# Substitutions in a minibinder against cysteinyl-tRNA synthetase

The surface of bacterial cysteinyl-tRNA synthetase covered by this binder combined strands, loops and a helix, with lysines and arginines scattered around a hydrophobic patch. The binder was an 82-residue minibinder that met it with two helices. All structures and outcomes described here were computed, and none was measured in an assay.

Target sequence: MKNKIIEGQLTFSFTEPNATKYDEWSFYRNQFNAVCGGTKAVDLLYLEQQNFWLIEIKDYRQHTRTKTIDLADEIALKVRDTLAGLVAAQVNANEQIERDFAKEALKKKRIRVVLHLEQPIHTSRLFPRAINPADVKLKLRQKVRAIDTHPLVVDQKNKMLWSVT

Starting binder: GELTEEEKDELSFYLQDVEFAVGGFEVDLKDIIEEFKKEVKKEGLTKKVVKEFKKDVKELKKEFKEEIKDIREDFIDNLKAL

Predicted starting complex, target first:
């Protein structure tokens, strides 16, 4: 388990050493990735006392989004597939650390969904950013309501239970 | 009387949701103010720049009010479900 995780140009610093890069799990890459023609995965998982956090990272500061799938749809699919993967991993992952993490995650009282979205700083309301975080948040809430009724769309300026540099 | 552990959990989740909503509003408002300052420096304090600033603030306030309403309604519903 880690308390600092580097994803691209971002460093996530967690208070508890209970974070992991799920998309790098042996279970996901070697056993679960191909299920039903392919499954998606969120980037980071973090466990603290009450909550199980799923964190997807999109950093568009150096290149724009080119995917045609709606961003909220993409995140919702990754969250769904990750939860299914964790249910399977607690039983079938070959790595004990992955099995134990999955079991602990599934015991938490609340699941929290976060999109960490970075976009160029120079955008303005008169010249809006390519992606409107408020619109994405509204769509994401509709899509993951059964999982988390109040998902978050944040960047480095937002205060979270972790810091991002 | 005393709150049950389940009621304490629901209150904790409600307060956390409000805290994140308030934090998000503060960040967004600062962004709007900074963009307003940039547009004033670039174009001057024109009617257009002021009008867009007022529109952005009004829209942010509407979004925030709706978010707080949703958080409160979910909290009440969750309490009733206990």
């Amino acid at each position: 388990m880690k308390n600092k995780i580097i994803e691209g140009q971002l460093t996530f610093s967690f208070t508890e050493p209970n974070a992991t890069k799920y998309d790098e799990w042996s279970f996901y890459r070697n056993q679960f990735n191909a299920v039903c023609g392919g499954t998606k995965a969120v980037d980071l998982l973090y466990l603290e006392q009450q909550n199980f956090w799923l964190i997807e990272i999109k950093d568009y500061r150096q290149h724009t989004r080119t995917k045609t799938i709606d961003l909220a749809d993409e995140i919702a699919l990754k969250v769904r597939d990750t939860l299914a993967g964790l249910v399977a991993a607690q039983v079938n992952a070959n790595e004990q650390i992955e099995r134990d993490f999955a079991k602990e995650a599934l015991k938490k009282k609340r699941i929290r969904v976060v999109l960490h979205l970075e976009q160029p700083i120079h955008t303005s309301r008169l010249f809006p950013r390519a992606i409107n975080p408020a619109d994405v948040k509204l769509k994401l809430r509709q899509k993951v309501r059964a999982i988390d009724t109040h998902p978050l769309v944040v960047d480095q300026k937002n205060k979270m239970l972790w810091s991002v540099t | 009387g005393e709150l049950t552990e389940e009621e304490k959990d629901e209150l904790s989740f409600y307060l956390q949701d409000v805290e994140f909503a308030v934090g998000g509003f503060e960040v967004d408002l600062k962004d709007i103010i900074e963009e307003f300052k940039k547009e004033v420096k670039k174009e001057g304090l024109t009617k257009k720049v002021v009008k867009e600033f007022k529109k952005d603030v009004k829209e942010l306030k509407k979004e925030f009010k709706e978010e707080i309403k949703d958080i409160r309604e979910d909290f009440i519903d969750n309490l009733k479900a206990l």

On the binder's first helix, F20 lay against target W53, L152 and M160, and F13 against target Q50 and R110. Binder D9, D17 and D31 formed salt bridges with target K109, R110 and R112, and K157, respectively. On the second helix, E67 paired with target K137, and D70 and D74 with target R141. Each mutant was made from, and compared with, the baseline, meaning the best design up to that point. All substitutions were in the binder.

Mutant 1. F13→Y + F20→K + E35→D was predicted to bind far worse than the starting design. It could not be placed reliably on the target, so its contacts were unknown. F20 had occupied the hydrophobic patch of target W53, L152 and M160, where a charged lysine would be poorly accommodated. That was a plausible cause, although the changes at F13 and at E35, beside target T123 and S124, may have contributed.

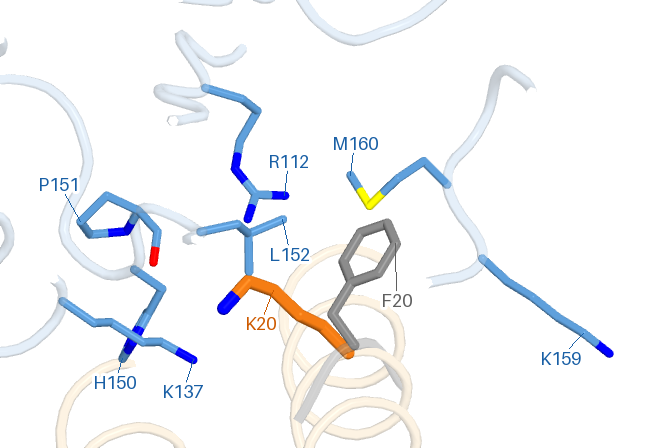
F20→K laid onto the earlier pose near target L152, K159 and M160, with the old side chain gray, the new one orange and target residues blue. Throughout, dashed lines are the polar contacts of just the one model drawn; only those that persist from model to model count as bonds in the text.

Mutant 2. S12→D + G24→D + E39→F scored far below the baseline. Position 12 lost a marginal contact with target Q50, while position 24 still only grazed target N158. F39 rested against target S124 and R125, where the glutamate had just brushed S124. These modest changes along the first helix did not explain so large a fall.

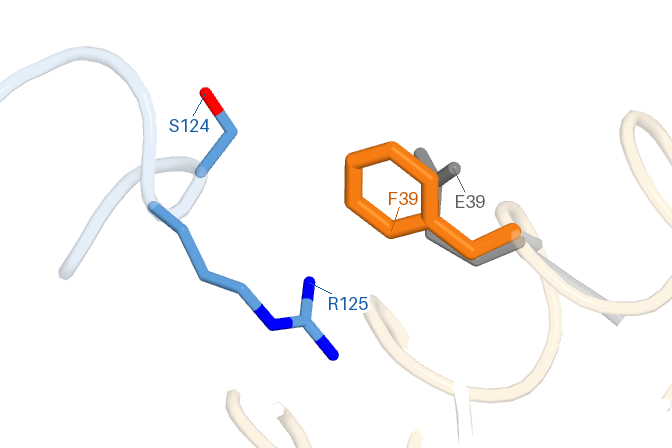
E39→F beside target S124 and R125, with the old binder laid onto the new pose.

Mutant 3. K48→D + E63→H left predicted binding about the same. On the second helix, H63 made fuller contact with target A134 than the glutamate had, and D48 came just within reach of target R125. Neither formed a new hydrogen bond or salt bridge, and the starting design remained the baseline.

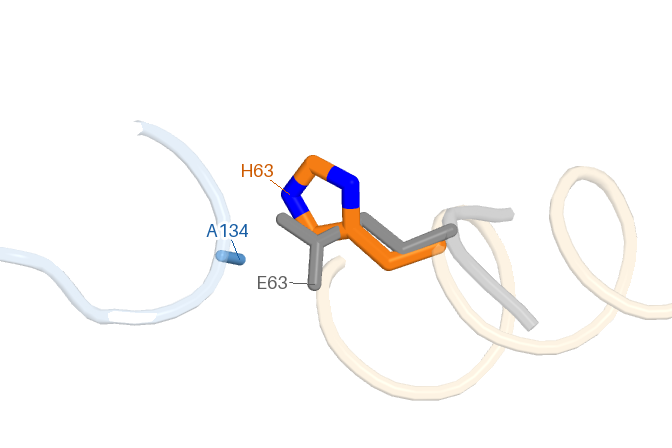
E63→H next to target A134.

Mutant 4. For V27→S + E39→L, the predicted effect was strongly negative, and no dependable binding mode emerged. V27 had leaned on target K157, whose long side chain offers a nonpolar surface that a small, polar serine would cover poorly. However, this mutant, like mutant 2, also put a hydrophobic residue at position 39, so either substitution could have been responsible.

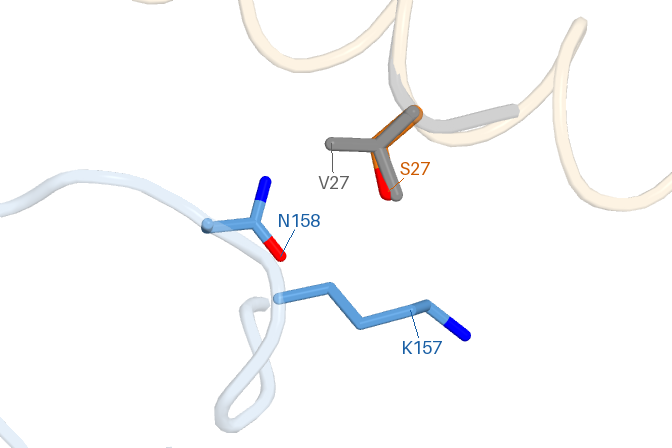
V27→S laid onto the earlier pose near target K157 and N158.

Mutant 5. E34→S + K38→Y + E63→H was predicted to bind better and became the baseline. Neither E34 nor K38 had made steady contact with the target. Now Y38 lay against target H122, S34 grazed it, and the unchanged binder E35 gained a hydrogen bond to it. H63 again met target A134. The gain came despite binder D31 approaching the like charge of target D155. An aromatic ring is a good partner for histidine, so engaging H122 offered a reasonable explanation, though no substitution was tested alone.

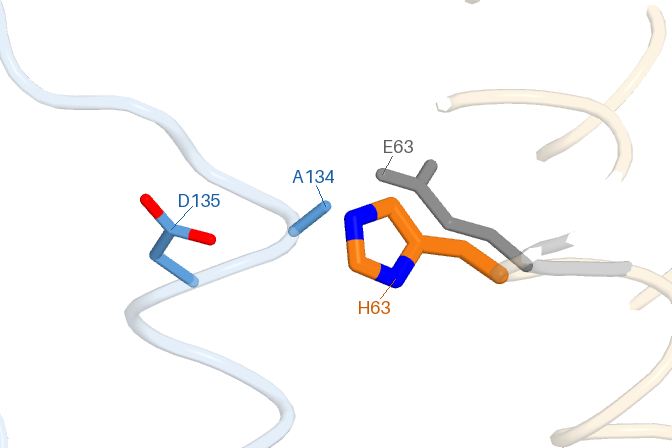
E63→H beside target A134 and D135.

Mutant 6. E39→D + E59→K scored level with the baseline and was not kept. Unlike the glutamate it replaced, K59 formed a salt bridge with target D135, and binder H63 gained a hydrogen bond to the same aspartate. Position 39 had no steady contact before or after, but binder E35 lost its hydrogen bond to target H122. The gains and the loss may have cancelled.

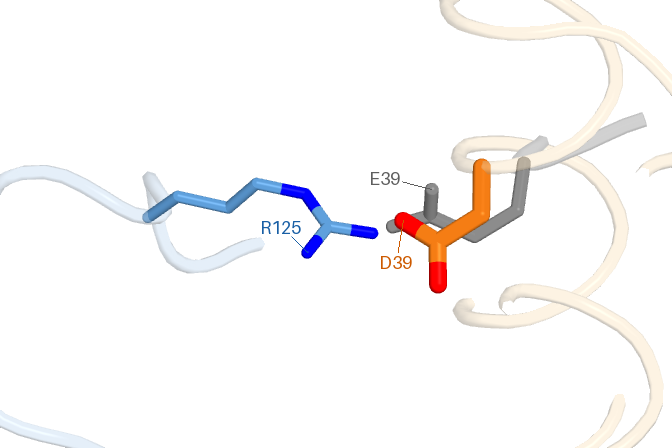
E39→D in the vicinity of target R125.

Mutant 7. E59→K + I68→M was expected to enhance affinity, and both substitutions were carried forward. K59 and H63 again bonded to target D135, this time with the E35 hydrogen bond to target H122 intact. Binder H63 also reached target L138, and F13 reached target K109. Reversing a negative charge near an aspartate made chemical sense. Position 68 had no steady target contact as either residue, but an indirect contribution from methionine could not be excluded.

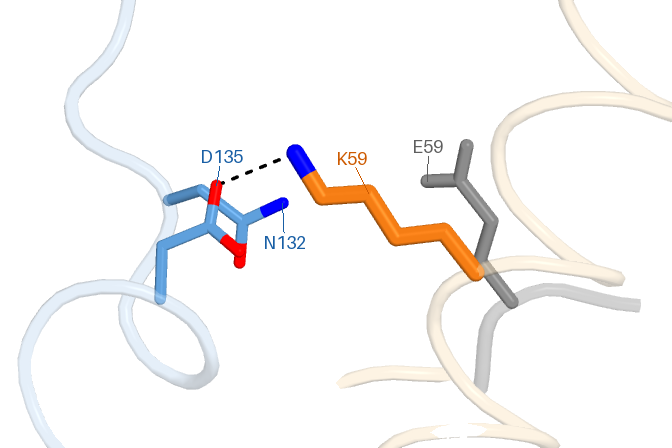
E59→K near target N132 and D135.

Mutant 8. F13→W + E35→Q + E67→D scored far below the new baseline. W13 kept the phenylalanine's contacts with target Q50, K109 and R110, and D67 kept the salt bridge to target K137. Q35 still touched target H122 but lost the hydrogen bonds to H122 and T123. Binder D74 settled closer against target H150. The contacts alone gave little reason for a loss of this size.

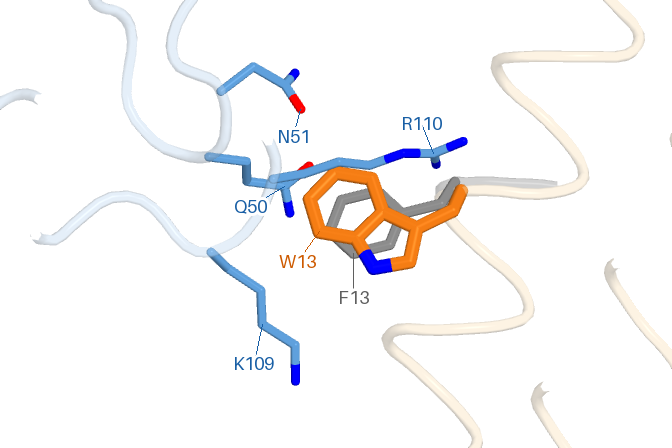
F13→W among target Q50, N51, K109 and R110.

Mutant 9. F13→W + E35→Q had essentially no predicted effect, and the baseline stood. W13 stayed against target K109 and R110, exchanging contact with Q50 for a hydrogen bond to N51. Q35 touched target H122 and bonded to the backbone of T123, while binder E39 paired with target R125. Mutant 8 differed only by E67→D, which therefore accounted for its large loss in this background. Aspartate is one methylene shorter than glutamate and perhaps reached target K137 only at a cost to the fit elsewhere.

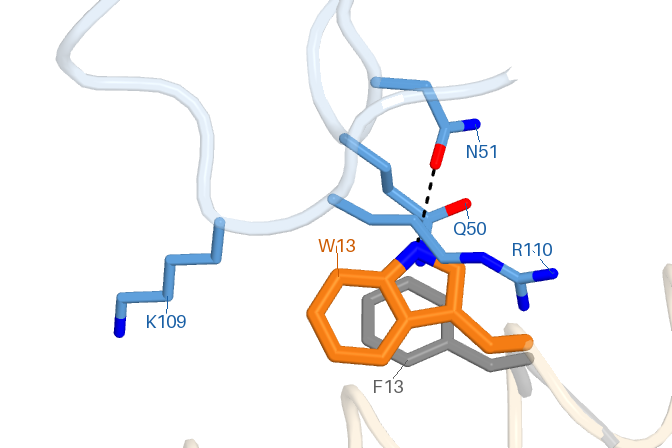
F13→W with target Q50, N51, K109 and R110 around it.

Mutant 10. F13→V + Y38→F + K59→R was predicted to bind worse. F38 preserved the contact with target H122, and R59 the salt bridge with target D135. V13, however, touched only target R110, giving up Q50 and K109. A broad ring can lie across the nonpolar stems of lysine and arginine as valine cannot, making position 13 the likeliest source of the loss.

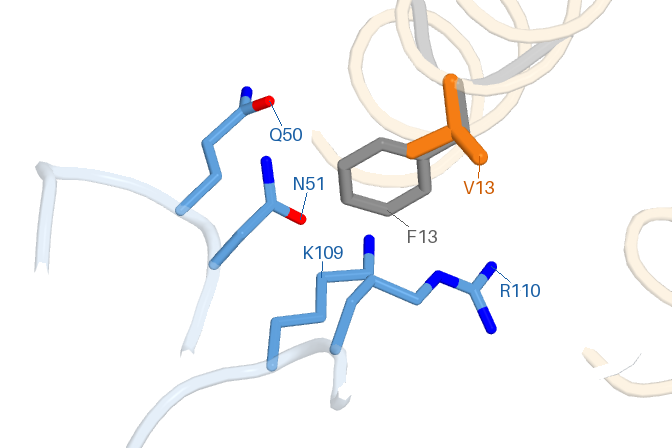
F13→V facing target Q50, K109 and R110.

Mutant 11. The predicted effect of Q16→S + D17→E + E35→R was negative. S16 lost the glutamine's hydrogen bond to target R112. E17 kept its contacts with target R112 and H150 but released R110, which paired instead with binder D9 and E10, while binder F13 lost touch with target Q50 and K109. R35 only skimmed target I121, H122 and T123. With polar contacts disturbed at both ends of the first helix, the loss could not be assigned to one substitution.

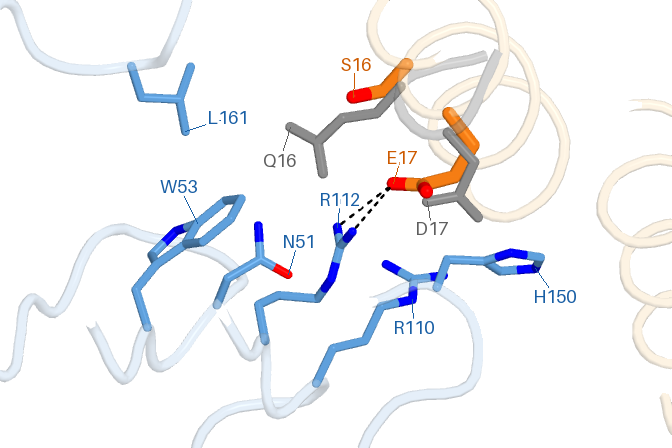
Q16→S and D17→E near target R110, R112 and H150.

Mutant 12. F13→Q + E39→D was expected to reduce affinity. Q13 hydrogen-bonded to target R110 but no longer covered Q50 or K109. D39, where glutamate had only brushed target T123, engaged S124, R125 and L126, and binder E35 and D56 also met R125. Meanwhile E35 lost its hydrogen bond to target H122, and binder H63 left target L138. The new contacts apparently did not compensate for these losses and the missing aromatic ring.

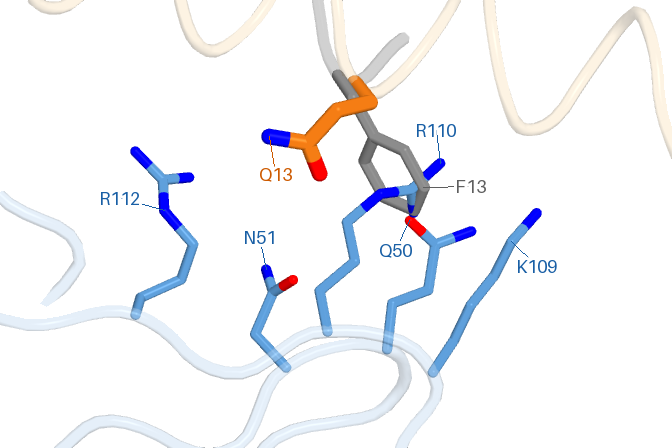
F13→Q near target Q50, K109 and R110.

Mutant 13. E19→K + I71→V + D74→E scored below the baseline. Position 19 lost a faint contact with target K159, and V71 still touched target H150. The longer E74 kept a hydrogen bond to target H150 and added T149, but gave up the salt bridge with R141. Losing that charge pair may have mattered, as may adding a lysine near a positively charged surface.

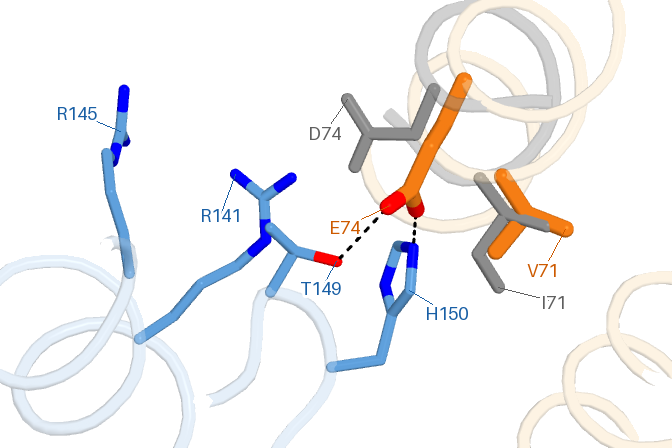
I71→V and D74→E beside target R141, T149 and H150.

Mutant 14. F13→S + V27→I + I71→V was predicted to bind far worse. I27 retained the contacts with target K157 and N158, and V71 the contact with target H150. S13 offered only a hydrogen bond to target R110, which switched its salt bridge from binder D17 to E10. As with valine and glutamine, removing the ring at position 13 accompanied a loss, although the other substitutions may have deepened it.

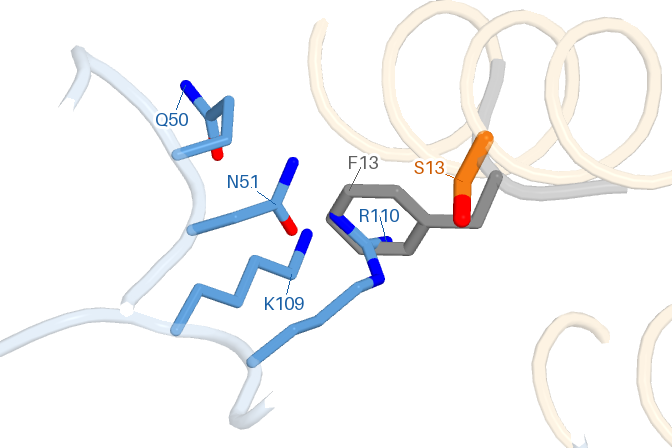
F13→S opposite target Q50, K109 and R110.

Mutant 15. For E35→T + K59→H + I71→S, the predicted effect was negative. T35 lost hold of target H122 and T123. H59 replaced the salt bridge to target D135 with a hydrogen bond and close contact, and S71 scarcely reached target H150. Each new side chain was shorter than the old, and a new salt bridge between binder E39 and target R125 evidently did not make up the difference.

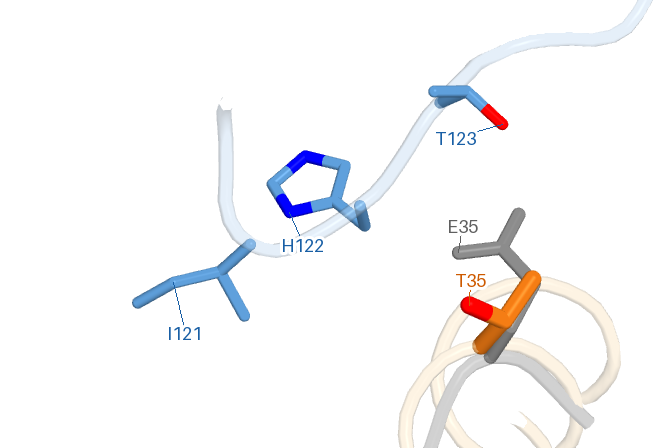
E35→T near target I121, H122 and T123.

The best design overall was mutant 7, which carried E34→S + K38→Y + E59→K + E63→H + I68→M. It scored above the starting design, and its interface was modelled with confidence.

Final binder: GELTEEEKDELSFYLQDVEFAVGGFEVDLKDIISEFKYEVKKEGLTKKVVKEFKKDVKKLKKHFKEEMKDIREDFIDNLKAL

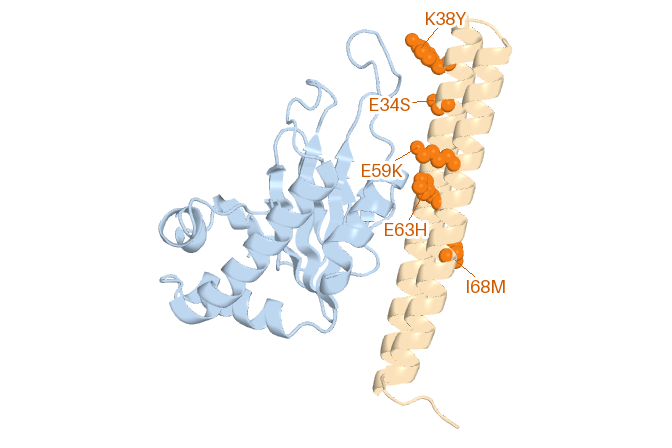
The final complex, with the target pale blue, the binder pale orange and the side chains that differ from the start as orange spheres.

Because substitutions were tested in groups, most preferences at single positions were inferences. On the binder's first helix, the predictions favored hydrophobic F20 on target W53, L152 and M160, nonpolar V27 against target K157, and a large aromatic at position 13, phenylalanine or tryptophan, across target K109 and R110. They favored keeping Q16 and D17 at the target's R110 and R112, and meeting target H122 with Y38 and a glutamate or glutamine at position 35. On the second helix, they favored K59 and H63 around target D135, E67 at target K137, and I71 and D74 at target H150 and R141. Binder D9, D31 and D70 completed the charge pairing but were never varied.

The clearest change to avoid was shortening E67 to aspartate. Predicted binding also fell in mutants with a nonaromatic residue at position 13, a charge at 20, serine at 27, a hydrophobic residue at 39 or a smaller side chain at 71. Extra contacts with target R125 never accompanied a predicted gain.